# Side-chain choices in a minibinder for a DUF6265 protein

The target is a DUF6265 domain-containing protein from Pseudomonadota, possibly one domain of a longer chain.

Target sequence: MKHALIALAFSAGCTSTQLQAASPAAPPDHPLQWITDCWISESGAAKEVWSEAEAGYLFGYAVTLKEGGVSFFEQMRIQPGPLYVLNVYPKGIGPSKFVESLQGDQSITFINGAHDYPQLIHYQRLGDELHAHIALEDGTNRRDFAYQSCLN

The 90-residue starting minibinder: MIKETLESKNLVLRATKDGNIVTISLYLRDDNGKETLEAQAILENVKSTDELIDGVLDVFQEVHDKFPGVDVENYRIVFRQFHKVIKKFV

Computed backbone of the complex, before any changes:
């Protein structure tokens, strides 16, 4: 990490005050930063939100709307560690834990083969879209979800 | 008694079930092949694989905290191997 200091030479007969240069503030480079946004389905009926990283954690929630009401919700977190672990609380009940099995450049797969359904949860960012699917661990009973960044 | 040894390079996980007790032990192997036990979880009356996953993640976290130089890929490989046999321990 480079630290930059601006040293000012004093000239004879003049006084000047210079603020020290602002520190180089870069956003944290969390390996899963690509998932952090507000995501909404094309119909507007499904929403999934992921926070900016906080001490290596990501927090989120998902909501499904039907006829003006909430038909499903869950809270989530991705906890840090040697392997990322997705913790989900469908309807506030949990956690159900899914352990990272594979990570790509802008993708991650979580598994729990002992869970009834799903046993696999996959996320992939494709440009400004978030694509997810859930399945059994062997890939059967697959359901796909596609989101775009929230307009607000 | 059920015993499984799951390893990648210098990271070695041993899981045993003896009666109602499951022991999950994580070792690091040095260049001479000597294994040192670095973390252990002891579980009684395991009723779900979630409890086993928690135990493995606990020992992984303890070793990761003590030895941050262990390559993450080794944890991934060992976990995938354990996941294939996890139901034996319930």
């Amino acid at each position: 990490m480079k630290h930059a200091l601006i040293a000012l030479a004093f000239s004879a007969g003049c006084t000047s005050t210079q603020l020290q240069a602002a520190s180089p503030a870069a956003p944290p480079d969390h390996p899963l930063q690509w998932i952090t946004d507000c995501w909404i389905s094309e119909s507007g009926a499904a929403k999934e939100v992921w926070s900016e990283a906080e001490a290596g954690y990501l927090f989120g929630y998902a909501v499904t709307l039907k006829e003006g009401g909430v038909s499903f919700f869950e809270q989530m977190r991705i906890q840090p560690g040697p392997l990322y672990v997705l913790n989900v609380y469908p309807k506030g009940i949990g956690p159900s834990k899914f352990v990272e099995s594979l990570q790509g450049d802008q993708s991650i797969t979580f598994i729990n083969g002992a869970h009834d359904y799903p046993q696999l949860i996959h996320y992939q960012r494709l440009g400004d879209e978030l694509h997810a699917h859930i399945a059994l661990e062997d890939g059967t009973n697959r359901r796909d979800f596609a989101y775009q960044s929230c307009l607000n | 008694m059920i015993k499984e040894t799951l390893e990648s390079k210098n990271l070695v996980l041993r899981a045993t079930k003896d009666g109602n007790i499951v022991t999950i032990s994580l070792y690091l192997r040095d260049d001479n092949g000597k294994e040192t036990l670095e973390a252990q979880a002891i579980l009684e009356n395991v009723k779900s694989t979630d409890e086993l996953i928690d135990g493995v993640l606990d020992v992984f976290q303890e070793v990761h905290d003590k030895f941050p130089g262990v390559d993450v890929e080794n944890y991934r490989i060992v976990f995938r191997q354990f996941h294939k046999v996890i139901k034996k321990f319930v």

The target site combines strand residues, including Val85, Lys97, Val99, Glu100 and Ile111, with loop residues such as Pro82, Leu83, Gly113 and Glu137. The binder meets it with two helices.

All structures and binding changes here come from computation, not experiment. Each round makes substitutions in the template, the best design so far, and is judged against it.

## Round 1: F79L

Q: Binder Phe79 rests against target Leu83 and Val99. What happens with leucine here?

A: Predicted binding is weaker, and the template stays. Leu79 keeps target Val99 but loses Leu83, and binder Arg80 and His83 also lose contacts. The smaller side chain probably cannot span this hydrophobic patch.

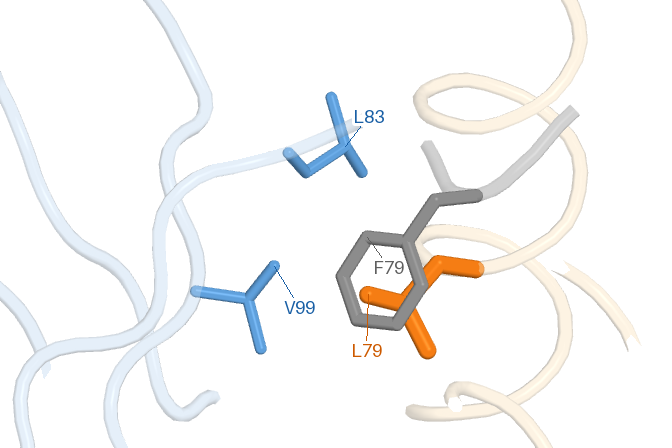
F79L beside target Leu83 and Val99, with the old side chain gray, the new one orange and target residues blue. Throughout, dashed lines are the polar contacts of just the one model drawn; some don't hold up in repeat predictions, and the text doesn't count them.

## Round 2: S48N+Y75F

Q: Binder Ser48, in a loop, has no lasting target contact, while Tyr75 lies against target Pro82 and Leu83. What do asparagine and phenylalanine change?

A: Computed binding holds about level, so neither is kept. Asn48 stays uninvolved, and Phe75 touches the same pair, suggesting that the hydroxyl adds little.

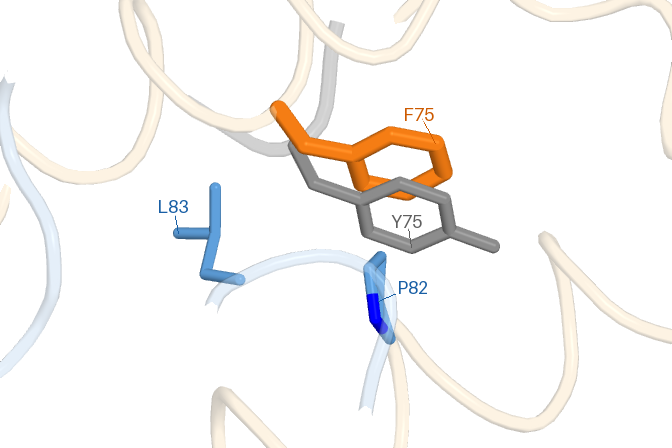
Y75F with target Pro82 and Leu83.

## Round 3: D50N+D71S

Q: Binder Asp50 hydrogen-bonds to target Asn112, and binder loop residue Asp71 has no regular target partner. What if both become neutral?

A: Computed binding goes up, and both substitutions enter the template. Asn50 hydrogen-bonds to the backbone of target Pro95 and, along with binder Ile53, now touches target Lys97. Ser71 remains disengaged, so position 50 is the likelier cause, though neither is tested alone.

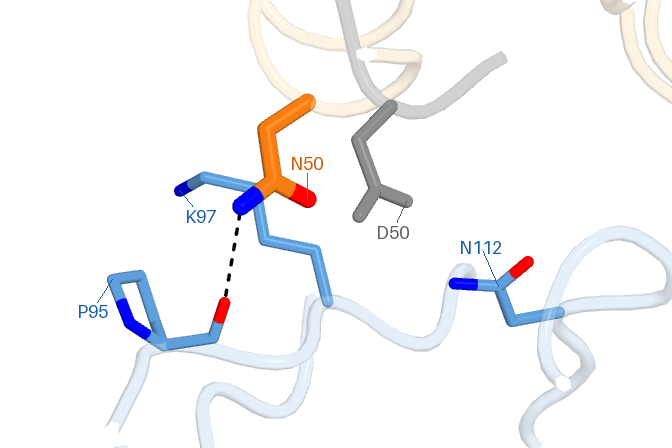
D50N with target Pro95, Lys97 and Asn112.

## Round 4: F79L+H83E

Q: Binder Phe79 spans target Leu83 and Val99, while binder His83 touches target Asn112 and hydrogen-bonds to the Gly113 backbone. How do leucine and glutamate fare?

A: The pair gives weaker predicted binding and is dropped. Leu79 again loses target Leu83. Glu83 keeps the backbone bond but sits near target Glu137, another negative charge. Since F79L alone was unfavorable, glutamate's share is unclear.

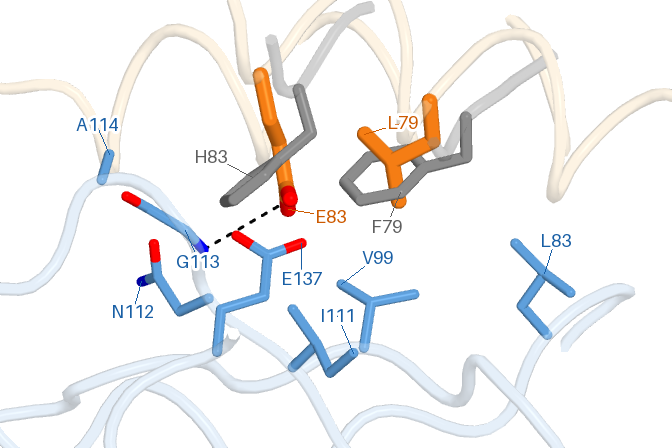
F79L+H83E with target Leu83, Val99, Gly113 and Glu137.

## Round 5: H83V

Q: What if valine replaces binder His83, with its hydrogen bond to target Gly113?

A: Predicted binding is essentially unchanged, and histidine stays. Val83 leans on target Gly113 without that bond, so a compact nonpolar contact apparently serves about as well.

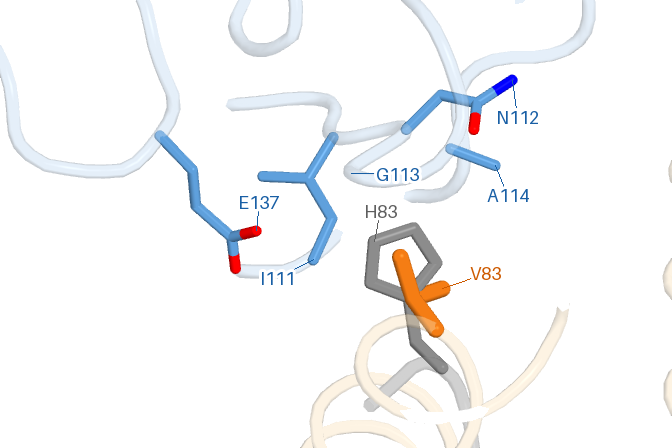
H83V with target Ile111, Asn112, Gly113, Ala114 and Glu137.

## Round 6: N50A+Y75F

Q: Binder Asn50 engages target Pro95 and Lys97, and binder Tyr75 covers target Pro82 and Leu83. What follows from alanine and phenylalanine?

A: Computed binding goes down, so the template stands. Ala50 still touches target Lys97 but loses the hydrogen bond to Pro95. Phe75 keeps its contacts and seemed harmless earlier, which points to the missing bond.

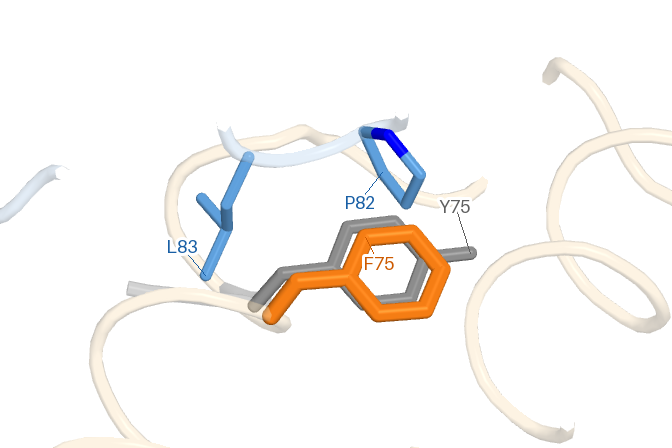
Y75F with target Pro82 and Leu83.

## Round 7: I53V

Q: Binder Ile53 sits against target Lys97. Does shortening it to valine matter?

A: Predicted binding stays about the same, and isoleucine remains. Val53 only grazes target Lys97 and Val99, suggesting that close packing here contributes little.

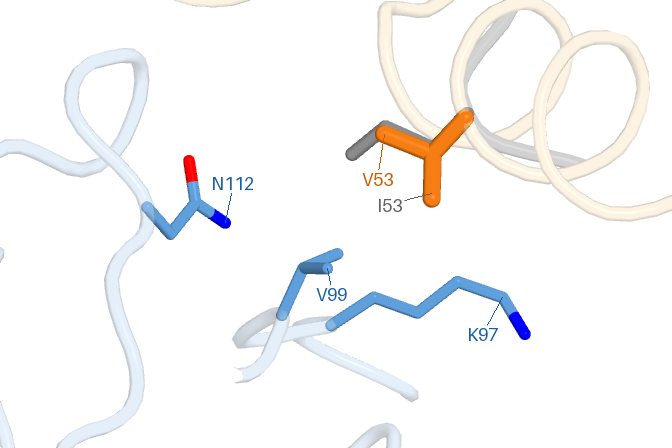
I53V with target Lys97, Val99 and Asn112.

## Round 8: L57F

Q: Binder Leu57 contacts target Val85. What does the larger phenylalanine do?

A: Predicted binding is weaker, so leucine stays. Phe57 reaches target Leu83, Val85 and Val99, but binder Phe60, His83 and Lys87 lose their respective contacts with target Leu83, Asn112 and Ala114. The ring may gain its contacts by displacing the helices.

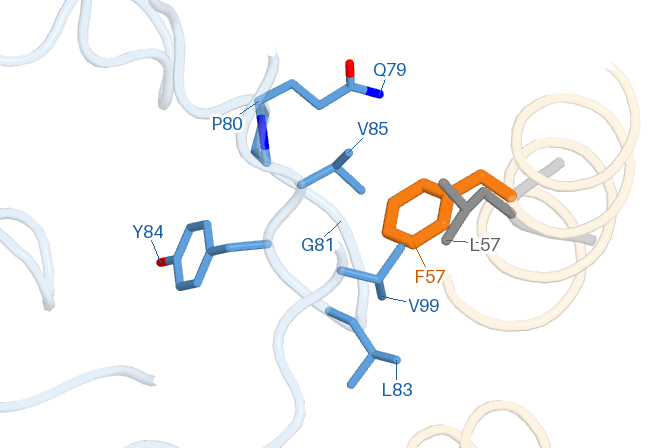
L57F with target residues including Leu83, Val85 and Val99.

## Round 9: H83K

Q: Binder His83 meets target Asn112 and Gly113, with Glu137 nearby. How does a positively charged lysine fare?

A: Computed binding goes down sharply, and lysine is rejected. It forms a salt bridge with target Glu137 but gives up the Gly113 backbone bond, while binder Asn50 and Ile53 lose their contacts. Accommodating the long side chain may pull the first helix out of place.

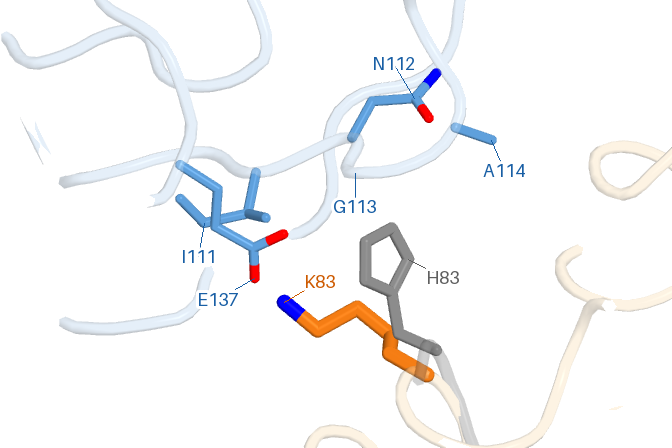
H83K with target Ile111, Asn112, Gly113, Ala114 and Glu137.

## Round 10: N50L+R76L

Q: Binder Asn50 bonds to target Pro95. Binder Arg76 touches target Leu83 and Ser101 and forms a salt bridge with Glu100. What if both become leucine?

A: Predicted binding is far weaker, and neither is kept. The modelled placement is too uncertain to assign contacts. Leucine can make neither polar interaction, a plausible cause, but the two effects cannot be separated.

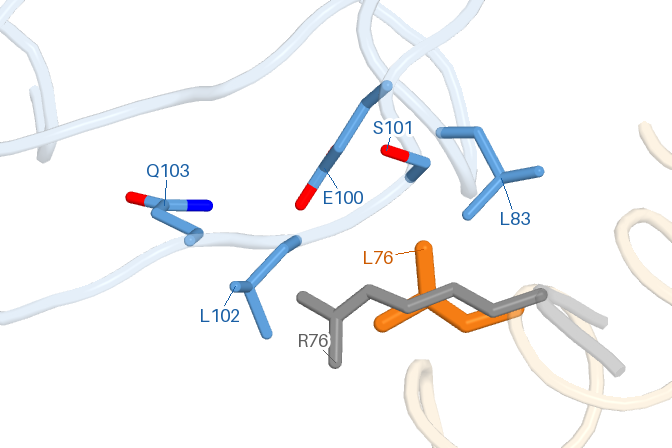
R76L with target Leu83, Glu100, Ser101, Leu102 and Gln103.

## Round 11: D54A

Q: Binder Asp54 lies against target Lys97 in a salt bridge. What does alanine do here?

A: Computed binding goes down steeply, so aspartate stays. Ala54 hardly reaches the lysine, and binder Asn50 trades its packing there for a bond to that residue's backbone. The lost charge pair most likely explains the drop.

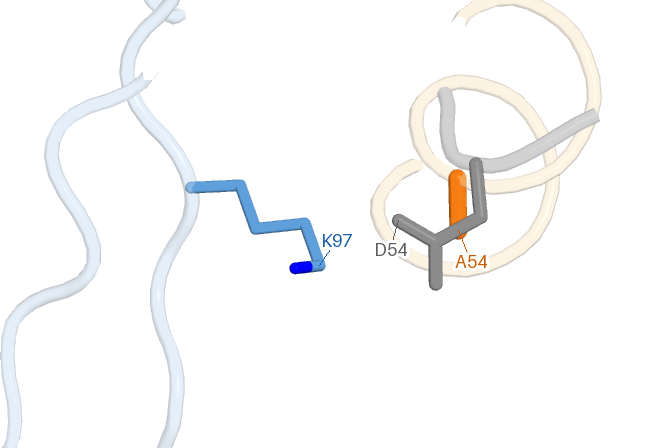
D54A with target Lys97.

## Round 12: F79Y

Q: Binder Phe79 covers target Leu83 and Val99. What comes of adding a hydroxyl?

A: Predicted binding is stronger, and Tyr79 joins the template. The ring keeps both contacts, and binder His83 gains a hydrogen bond to target Glu137. Tyrosine may settle the second helix better, though the contacts show no direct role for its hydroxyl.

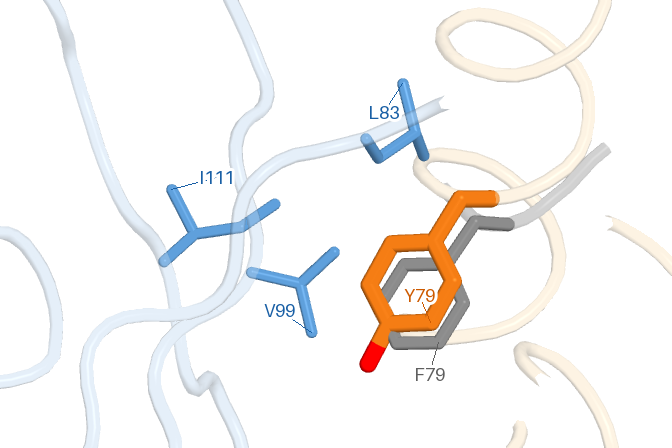
F79Y with target Leu83, Val99 and Ile111.

## Round 13: Y75F

Q: Binder Tyr75 still rests on target Pro82 and Leu83. What does removing its hydroxyl do alone?

A: Computed binding scarcely moves, and tyrosine stays. Phe75 retains both contacts, and binder Gln61 now touches target Pro82. Position 75 appears to supply mainly nonpolar surface.

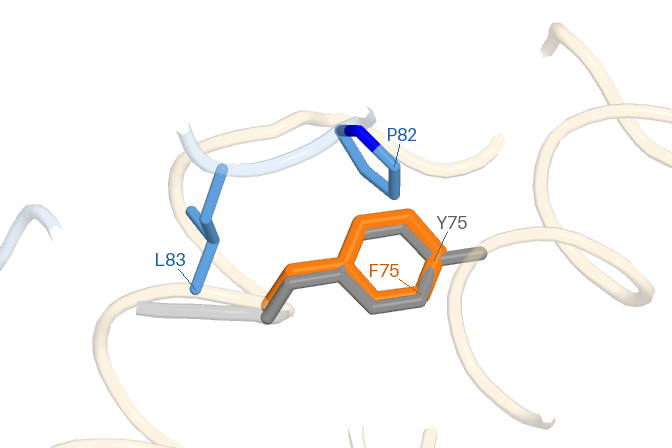
Y75F with target Pro82 and Leu83.

## Round 14: H64F+Y75I

Q: Binder His64 and Tyr75 share target Pro82, and the tyrosine also meets target Leu83. What about phenylalanine and isoleucine?

A: Predicted binding is similar, leaving the template as it is. Both replacements keep those contacts, while binder Gln61 gains target Pro82 and binder Phe60 loses target Leu83. This target loop seems to accept varied hydrophobic shapes.

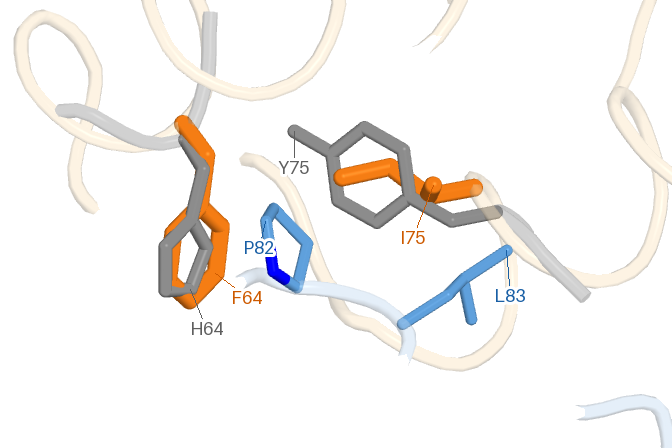
H64F+Y75I with target Pro82 and Leu83.

## Round 15: N50L+F60V

Q: Binder Asn50 engages target Pro95 and Lys97, and binder Phe60 touches target Leu83. How do leucine and valine compare?

A: With these two, computed binding goes down, and both are discarded. Leu50 touches target Lys97 without the Pro95 bond, Val60 shifts to target Pro82, and binder Ile53 loses its contact. The missing bond echoes N50A, but the smaller residue at 60 may also contribute.

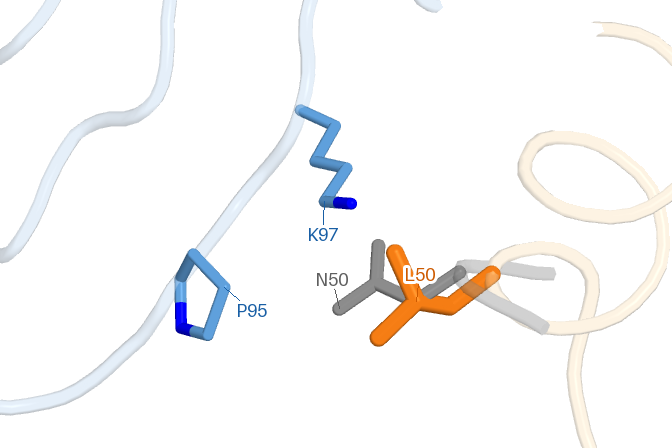
N50L with target Pro95 and Lys97.

## Round 16: H83D

Q: Binder His83 now touches target Ile111 and Asn112 and hydrogen-bonds to Glu137 and the Gly113 backbone. What happens with aspartate?

A: Predicted binding is stronger, and Asp83 enters the template. It keeps target Ile111 and the Gly113 bond, despite lying near the like-charged Glu137. A short polar side chain may fit this loop well, but the contacts do not explain the gain.

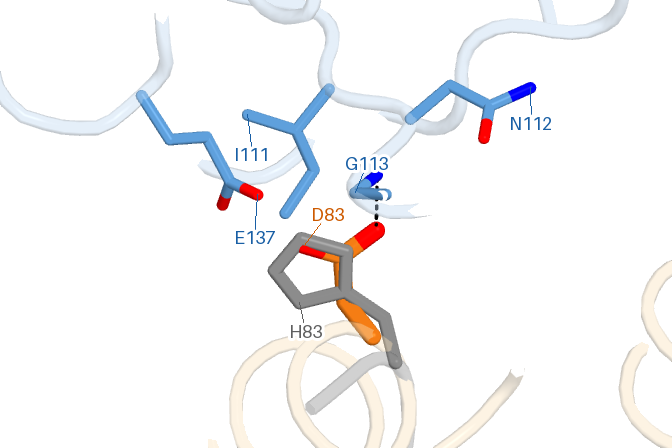
H83D with target Ile111, Asn112, Gly113 and Glu137.

## The final template: D50N+D71S+F79Y+H83D

This variant ranks highest in the series, with far stronger predicted binding than the start.

Final sequence: MIKETLESKNLVLRATKDGNIVTISLYLRDDNGKETLEAQAILENVKSTNELIDGVLDVFQEVHDKFPGVSVENYRIVYRQFDKVIKKFV

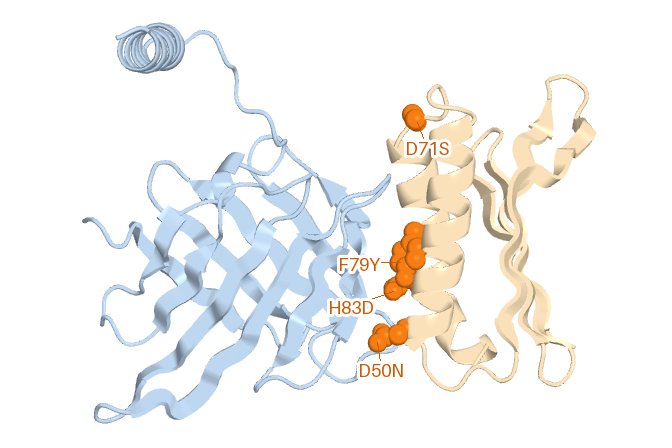
The whole final complex, with the target pale blue, the binder pale orange and side chains that differ from the start as orange spheres.

## What this target wants from a binder

On the binder's first helix, the predictions favor aspartate at 54 to pair with target Lys97, asparagine at 50 to bond with the backbone of target Pro95, and leucine at 57 against target Val85.

On the second helix, they favor an aromatic ring at 79, preferably tyrosine, across target Leu83 and Val99. Binder position 83 suits a compact side chain beside target Gly113, with aspartate the best tried. Binder Arg76, opposite target Glu100, and binder Phe60 on the first helix seem worth keeping, although each is changed only in a pair. Binder positions 53, 64 and 75 tolerate the nonpolar alternatives tried.

The predictions argue against removing the binder's charge at 54, enlarging 57, shrinking 79 or placing lysine at 83, and probably against nonpolar residues at 50. In these models, a new contact is a poor trade when it comes at the cost of several others across the interface.